A nanobody against a fungal kinesin light chain

The surface covered by this nanobody lay along helices of a kinesin light chain from leotiomyceta and a nearby strand, mixing hydrophobic side chains with charged ones. The structures and outcomes described here were all computed, and none was measured.

Target sequence: METRKKKLGVDHPDTLLSMNNLACTWEEQGKVAEALCLQTECVRRCQHVFKPDHPHFRTILATLEKWEAEHPDVNIALRLENVSLKPGGV

Starting nanobody: QVQLQESGGGLVQAGGSLRLSCAASGSSGEIIGMGWYRQAPGKQREFVAISVFELTAYAGSVKGRFTISRDNAKNTVYLQMNSLEPEDTAVYYCNVPDESSEYWGQGTQVTVSA

In silico complex, binder last:
Amino acid sequence: METRKKKLGVDHPDTLLSMNNLACTWEEQGKVAEALCLQTECVRRCQHVFKPDHPHFRTILATLEKWEAEHPDVNIALRLENVSLKPGGV
Amino acid sequence: QVQLQESGGGLVQAGGSLRLSCAASGSSGEIIGMGWYRQAPGKQREFVAISVFELTAYAGSVKGRFTISRDNAKNTVYLQMNSLEPEDTAVYYCNVPDESSEYWGQGTQVTVSA
Repeated sequence: METRKKKLGVDHPDTLLSMNNLACTWEEQGKVAEALCLQTECVRRCQHVFKPDHPHFRTILATLEKWEAEHPDVNIALRLENVSLKPGGV
Repeated sequence: QVQLQESGGGLVQAGGSLRLSCAASGSSGEIIGMGWYRQAPGKQREFVAISVFELTAYAGSVKGRFTISRDNAKNTVYLQMNSLEPEDTAVYYCNVPDESSEYWGQGTQVTVSA
């Protein structure tokens, strides 16, 4: 299993699914902060690729929400924009 | 395949600051995440900070005192450590997470005296 897809730099459905899979792998390995960061970025990009009700987007978002609830002490910040991360809406 | 070289550790008095650096080389692709862990004597390695794409995360014990940043052109991650306390004394390890394995540096000693 590799991340050879040019480091997941484009907003394409296949890339977003690969990001979700990598985040899940990191979470299974106990790399929780890493997984949360990657999944948060995945959700941010999903907002530009999928319609709000798309099954893949809903699943990816649900995974992030689950991990946030399980790990409330992990402090994630968006370095460039410093904005609240809100999936599917305003 | 990724080689990590840390620098910037040392001895500092409580309340002082240090900046750690870690350069990565040998990657066959873009590194999307780089971070820091630490291990105090007799304790297990613990998470300190990670940078993945444009996002950062910190352990609660260091938030507000430590700042992680990256220079993507150089594949280099930095850890600015301010307001150091004796409890921050540890070997600090650079880390690049991956699917099946993790890449670690040799570590750099940070010692904070009272």

Residues are numbered sequentially along each chain, not by an antibody scheme. Every mutation was in the nanobody, and each mutant was compared with the parent sequence, the best design up to that point.

The first mutant had isoleucine in place of both Ser51 and Thr56, and serine in place of Tyr58, all in CDR2. Ser51 had no steady contact, Thr56 paired backbones with target Ala77, and Tyr58 grazed target Asn75. The set was predicted to be helpful and became the parent sequence. Both isoleucines packed against target Arg79, whose long aliphatic stem probably suited them, while the backbone pairing survived.

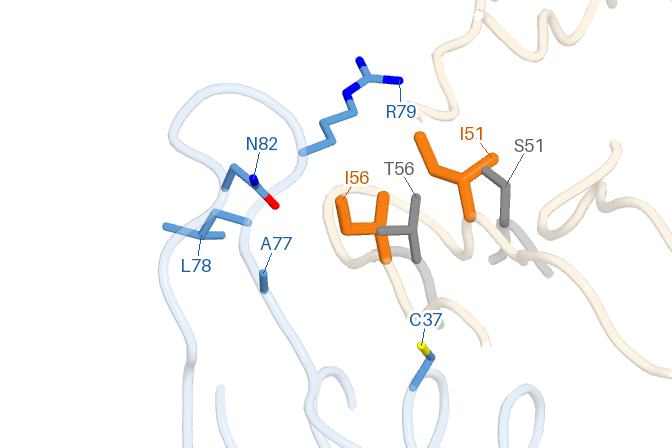
Isoleucines replacing Ser51 and Thr56 near target Ala77 and Arg79, with old side chains gray, new ones orange and target residues blue. The close-ups each come from a single predicted structure, whose polar contacts are dashed; a bond that most other predictions lack is treated as absent in the text.

Next came serine in place of Gly29, aspartate for Ile50, leucine for Ile56 and arginine for Ala57. Gly29 had no steady contact, Ile50 rested on target Ala33 and Glu34, Ile56 met the target strand, and Ala57 brushed both helix and strand. The prediction was that these were very harmful. No reliable binding arrangement emerged, so explanations are tentative, but aspartate beside Glu34 could have been repelled.

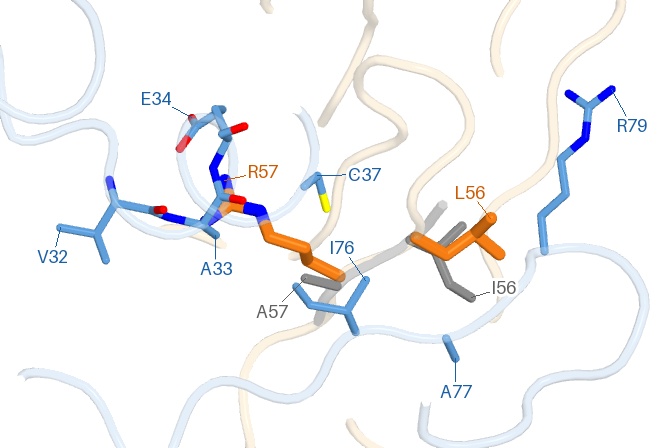
Leucine 56 and arginine 57, laid onto the earlier pose, near target Ala33, Cys37 and Ala77.

Another mutant put serine in place of Ile51, aspartate for Glu54, leucine for Ala57 and glutamate for Pro97. Ile51 and the Glu54 backbone had held target Arg79, Ala57 made only glancing contacts, and Pro97, in CDR3, lay on target Trp26 and Lys31. This was predicted to be harmful. Leu57 packed between helix and strand, but the nanobody shifted and positions 51 and 54 released Arg79, perhaps a poor exchange.

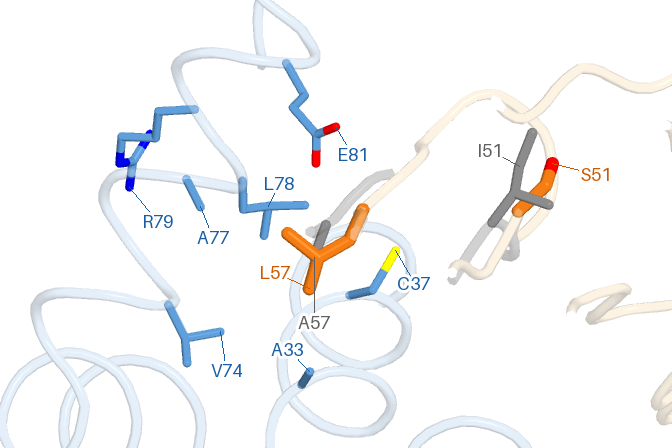
Leucine 57 and serine 51 with target Ala33, Cys37 and Arg79.

Tyrosine in place of Ser27 was combined with leucine for Glu30 and Glu54, and phenylalanine for Ile56. The first two, in CDR1, had little or no contact, while the others paired with target Arg79 and Ala77. The combination was predicted to be strongly harmful. Leu54 and Phe56 both reached target Leu78, but the nanobody's Ile32 left target Trp26 and Leu38. Added bulk at the strand may have cost packing elsewhere.

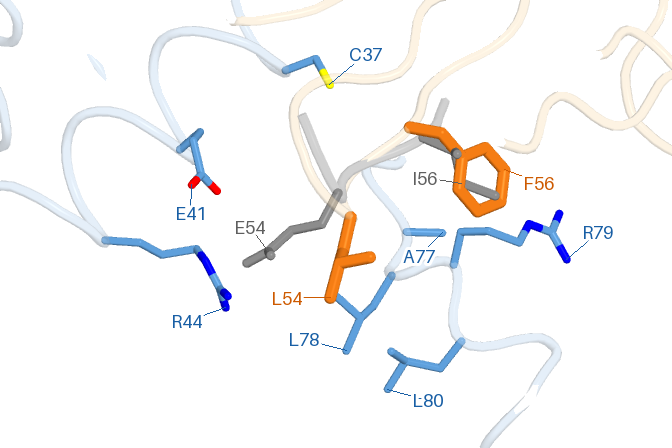
Phenylalanine 56 and leucine 54 beside target Ala77, Leu78 and Arg79.

Leucine in place of both Gly29 and Met34 came with serine for Phe53 and alanine for Leu55. The first two had no steady contact; Phe53 lay on target Leu8, Leu38 and Glu41, and Leu55 spanned target Cys37, Thr40, Glu41, Ile76 and Leu78. Predicted to be helpful, this mutant became the parent sequence. Ser53 hydrogen-bonded to Glu41 and, through backbone, to Arg79. Ala55 kept the three helix contacts, while the nanobody's Ile50 gained Cys37 and Val52 gained Glu41. Smaller side chains probably let CDR2 settle closer, although no mutation was tested alone.

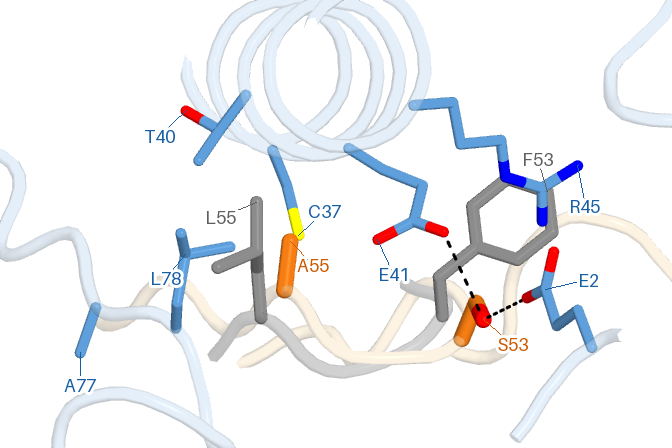
Alanine 55 and serine 53 with target Cys37, Thr40 and Glu41.

Aspartate was then tried in place of Ser53, the hydrogen-bond partner of target Glu41. It was predicted to be harmless, without any gain, and serine stayed. Asp53 formed salt bridges with target Arg44 and Arg45 but also approached the like charge of Glu41, so attraction and repulsion may have cancelled.

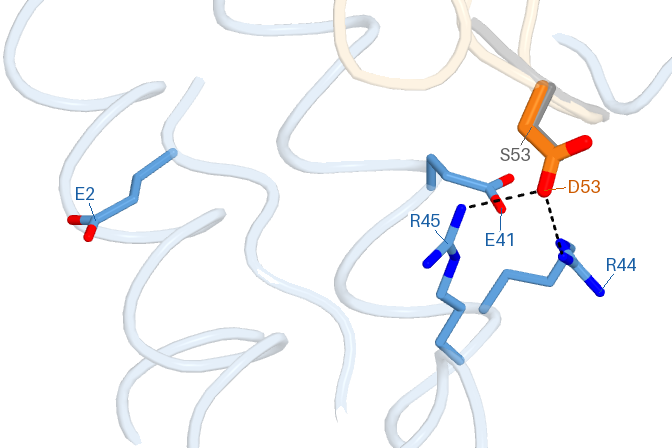
Aspartate 53 among target Glu41, Arg44 and Arg45.

Threonine in place of Ile51 altered a side chain that packed on target Arg79. The prediction was of a neutral change, and isoleucine was kept. Thr51 hydrogen-bonded to the same arginine, which apparently accepted either a polar or a nonpolar partner.

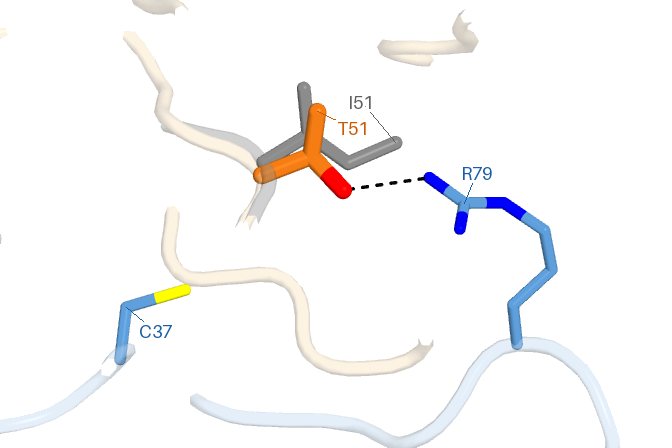
Threonine 51 near target Cys37 and Arg79.

Three starting residues returned together: phenylalanine in place of Ser53, leucine for Ala55 and threonine for Ile56. Ser53 had bonded to target Glu41 and Arg79, Ala55 sat on the helix, and Ile56 packed on target Ala77 and Arg79. The reversal was predicted to be very harmful. The nanobody shifted, position 53 lost its hydrogen bonds, Leu55 left target Cys37, and Thr56 kept only its backbone pairing. Bulk at 53 and 55 plausibly displaced the loop.

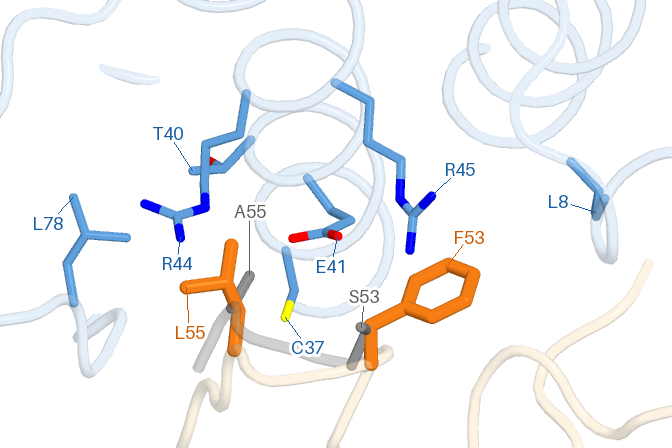
Leucine 55 and phenylalanine 53 near target Thr40, Glu41 and Leu78.

A further mutant had aspartate in place of Glu54, valine for Ala55, leucine for Ile56 and tryptophan for Asp98. Glu54 had touched target Glu41, Arg44 and Leu80 and formed a salt bridge with Arg79. Ala55 lay on the helix, Ile56 on the strand and Asp98 on target Trp26. These were predicted to be harmful. The shorter Asp54 kept its Arg79 bonds but lost the other contacts, and positions 51, 53 and 56 let go of Arg79, which may explain the decline.

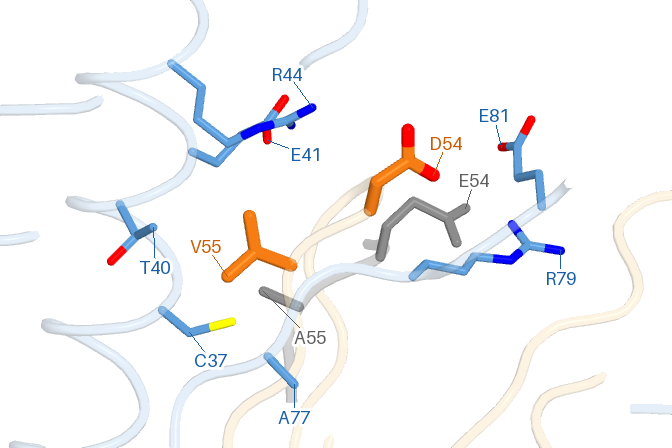
Aspartate 54 and valine 55 with target Glu41, Arg44 and Arg79.

Histidine in place of Ser53, asparagine for Ile56 and threonine for Ala57 changed residues touching target Glu41, the strand and target Cys37, respectively. The calculation rated them harmful. Thr57 gained a hydrogen bond to the backbone of target Asn75, but the nanobody moved, His53 lacked serine's hydrogen bonds and Asn56 kept only backbone pairing. The new bond seemingly could not repay those losses.

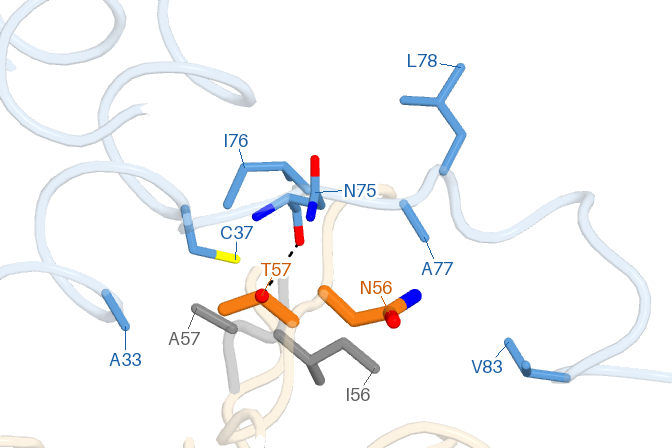
Asparagine 56 and threonine 57 near target Ala33, Asn75 and Ala77.

Threonine in place of Ile56 was next joined by tyrosine for Ser58 and lysine for Pro97. Ile56 and Ser58 had paired with target Ala77 and Asn75, and Pro97 touched target Trp26, Lys31 and Glu34. Together they were predicted to be harmless, but no improvement, and were not retained. Thr56 lost its packing and Lys97 lay on Trp26 and Glu34. Both strand pairings persisted, as main-chain bonds often do when side chains change.

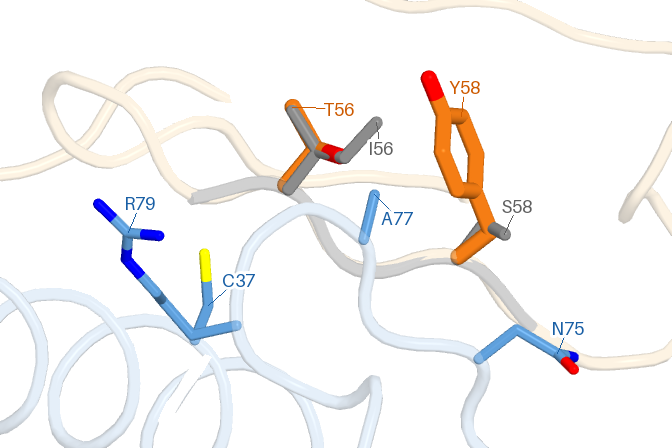
Threonine 56 and tyrosine 58 beside target Asn75, Ala77 and Arg79.

Arginine in place of Ile32 accompanied histidine for Ile50, phenylalanine for Ala55 and glutamate for Ser58. Ile32 had skimmed target Leu22, Trp26 and Leu38, Ile50 and Ala55 shared target Cys37, and Ser58 paired with target Asn75. The outcome was predicted to be harmful. Phe55 reached target Arg44, Ile76 and Leu78, but positions 55 and 57 lost Cys37, and Glu58 left the strand. The ring may have propped the loop away from the helix.

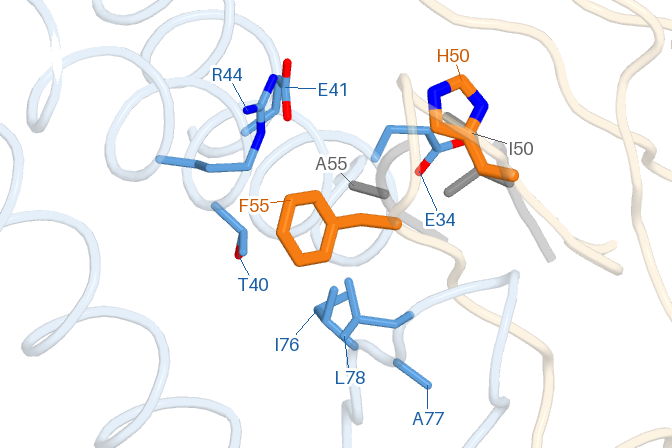
Phenylalanine 55 and histidine 50 near target Glu34, Thr40 and Leu78.

Isoleucine in place of Glu30, arginine for Glu54, valine for Ala55 and alanine for Ser58 followed. Glu30 had no steady contact, Glu54 engaged target Arg44 and Arg79, Ala55 met the helix, and Ser58 paired with target Asn75. This mutant was predicted to be severely harmful. Val55 and Ala58 kept the old contacts, but Arg54 retained only backbone pairing. A positive charge near two target arginines was a likely liability.

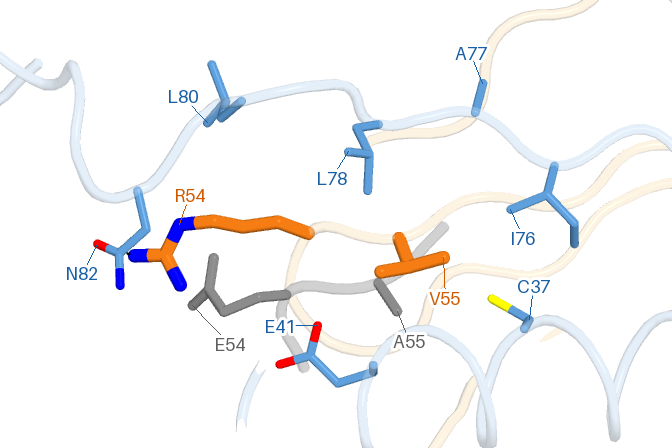
Arginine 54 and valine 55 with target Cys37, Glu41 and Leu80.

Lysine in place of Pro97 was also made alone, at the position touching target Trp26, Lys31 and Glu34. It was predicted to be helpful and entered the parent sequence. Lys97 lost the backbone bond to Lys31 but packed on Trp26 and Glu34. Its positive charge probably suited the aromatic ring and the acid, though no salt bridge appeared. In the earlier mutant with this lysine, Thr56 and Tyr58 together had presumably offset the benefit.

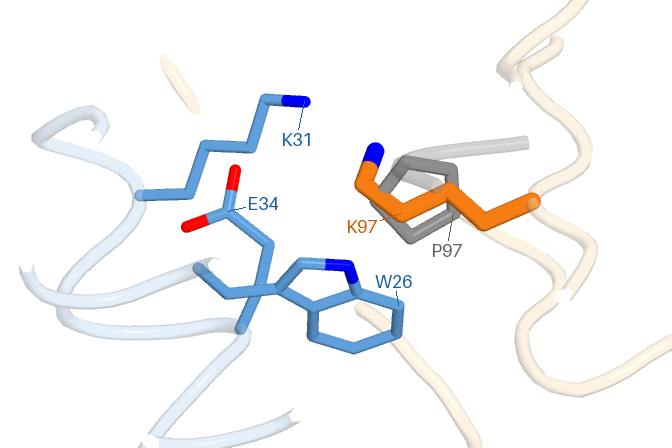
Lysine 97 with target Trp26, Lys31 and Glu34, the old nanobody laid onto the new pose.

Leucine in place of Ile32 came with arginine for both Ile51 and Ser58, and threonine for Lys97. Ile32 had packed on target Trp26, Ile51 on target Arg79, and Lys97 on Trp26 and Glu34, while Ser58 bonded to target Asn75. The predicted effect was very harmful. Arg51 left Arg79, and Arg58 kept only backbone pairing. Glu34 lost packing from the nanobody's positions 37, 47 and 97 and lay near its Glu102, suggesting that charge was now poorly matched at both sites.

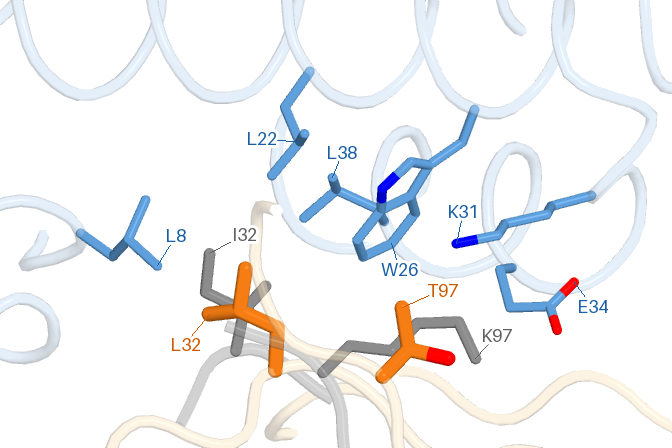
Leucine 32 and threonine 97 near target Trp26, Lys31 and Glu34.

Valine in place of Ile51, leucine for Val52 and glycine for Ser58 altered residues touching, respectively, target Arg79, the helix at Cys37, Leu38 and Glu41, and Asn75. The trio was predicted to be harmful. Val51 still packed on Arg79, but Leu52 lost Glu41, the neighboring Ser53 rearranged its hydrogen bonds, and Gly58 kept only backbone pairing. A disturbed fit around Glu41, or glycine's flexibility, could have been responsible.

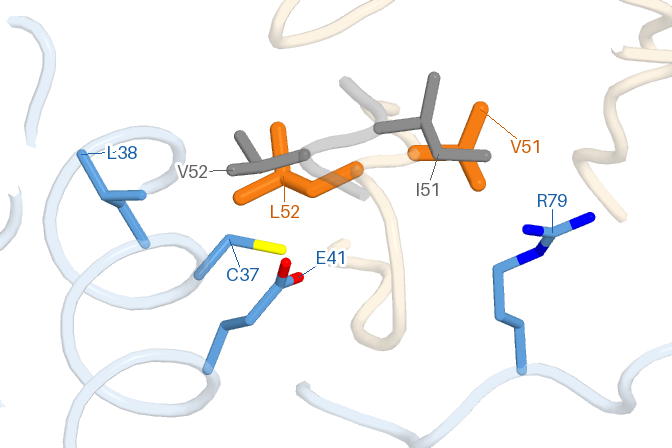
Leucine 52 and valine 51 with target Cys37, Leu38, Glu41 and Arg79.

Lysine in place of Ala59 changed a residue that only brushed target Asp73. It was predicted to be harmless, bringing no advantage, and alanine remained. The lysine also barely reached Asp73, so the opposite charges probably stayed too exposed to matter.

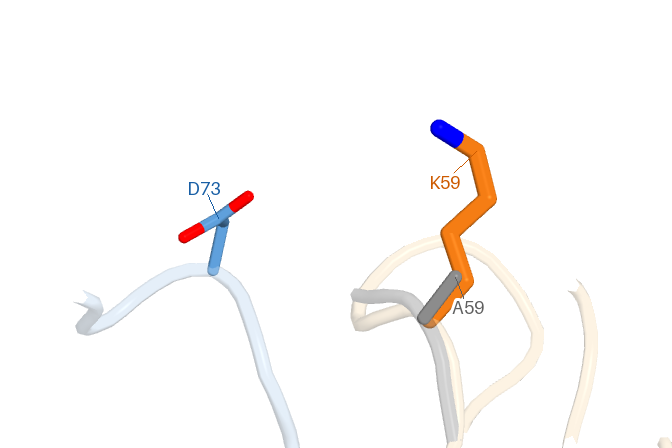
Lysine 59 near target Asp73.

The best design was therefore the parent sequence carrying Lys97, together with Leu29, Leu34, Ile51, Ser53, Ala55, Ile56 and Ser58. It was predicted to be far better than the start, with a confidently modelled interface.

Final nanobody: QVQLQESGGGLVQAGGSLRLSCAASGSSLEIIGLGWYRQAPGKQREFVAIIVSEAIASAGSVKGRFTISRDNAKNTVYLQMNSLEPEDTAVYYCNVKDESSEYWGQGTQVTVSA

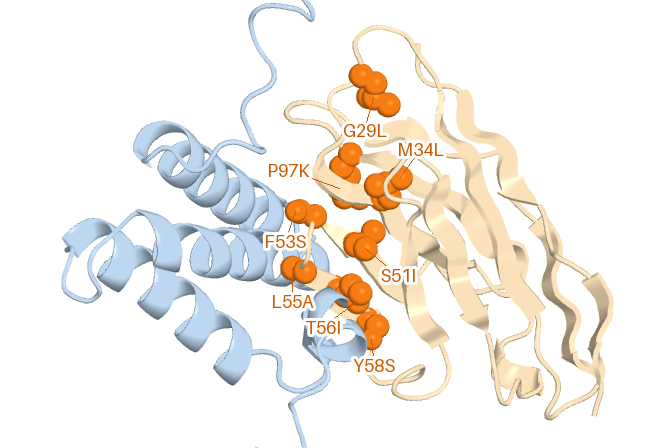
The final complex, with the target pale blue, the nanobody pale orange and side chains that differ from the start as orange spheres.

The predictions favored a CDR2 that paired its backbone with target Asn75, Ala77 and Arg79 while lying close to the helix at Cys37 and Glu41. On the nanobody, this meant compact hydrophobic residues at 50 and 52, alanine at 55 and 57, serine or aspartate at 53, glutamate at 54, and serine at 58. Target Arg79 was served by isoleucine at 56 and isoleucine or threonine at 51. Around target Trp26 and Glu34, lysine at 97 was preferred to proline, with Ile32 and framework Tyr37 and Phe47 completing the patch. Although the evidence came from combined mutations, the predictions argued against bulk at 53 or 55, arginine at 51 or 54, and an acid at 50 or 97 near target Glu34.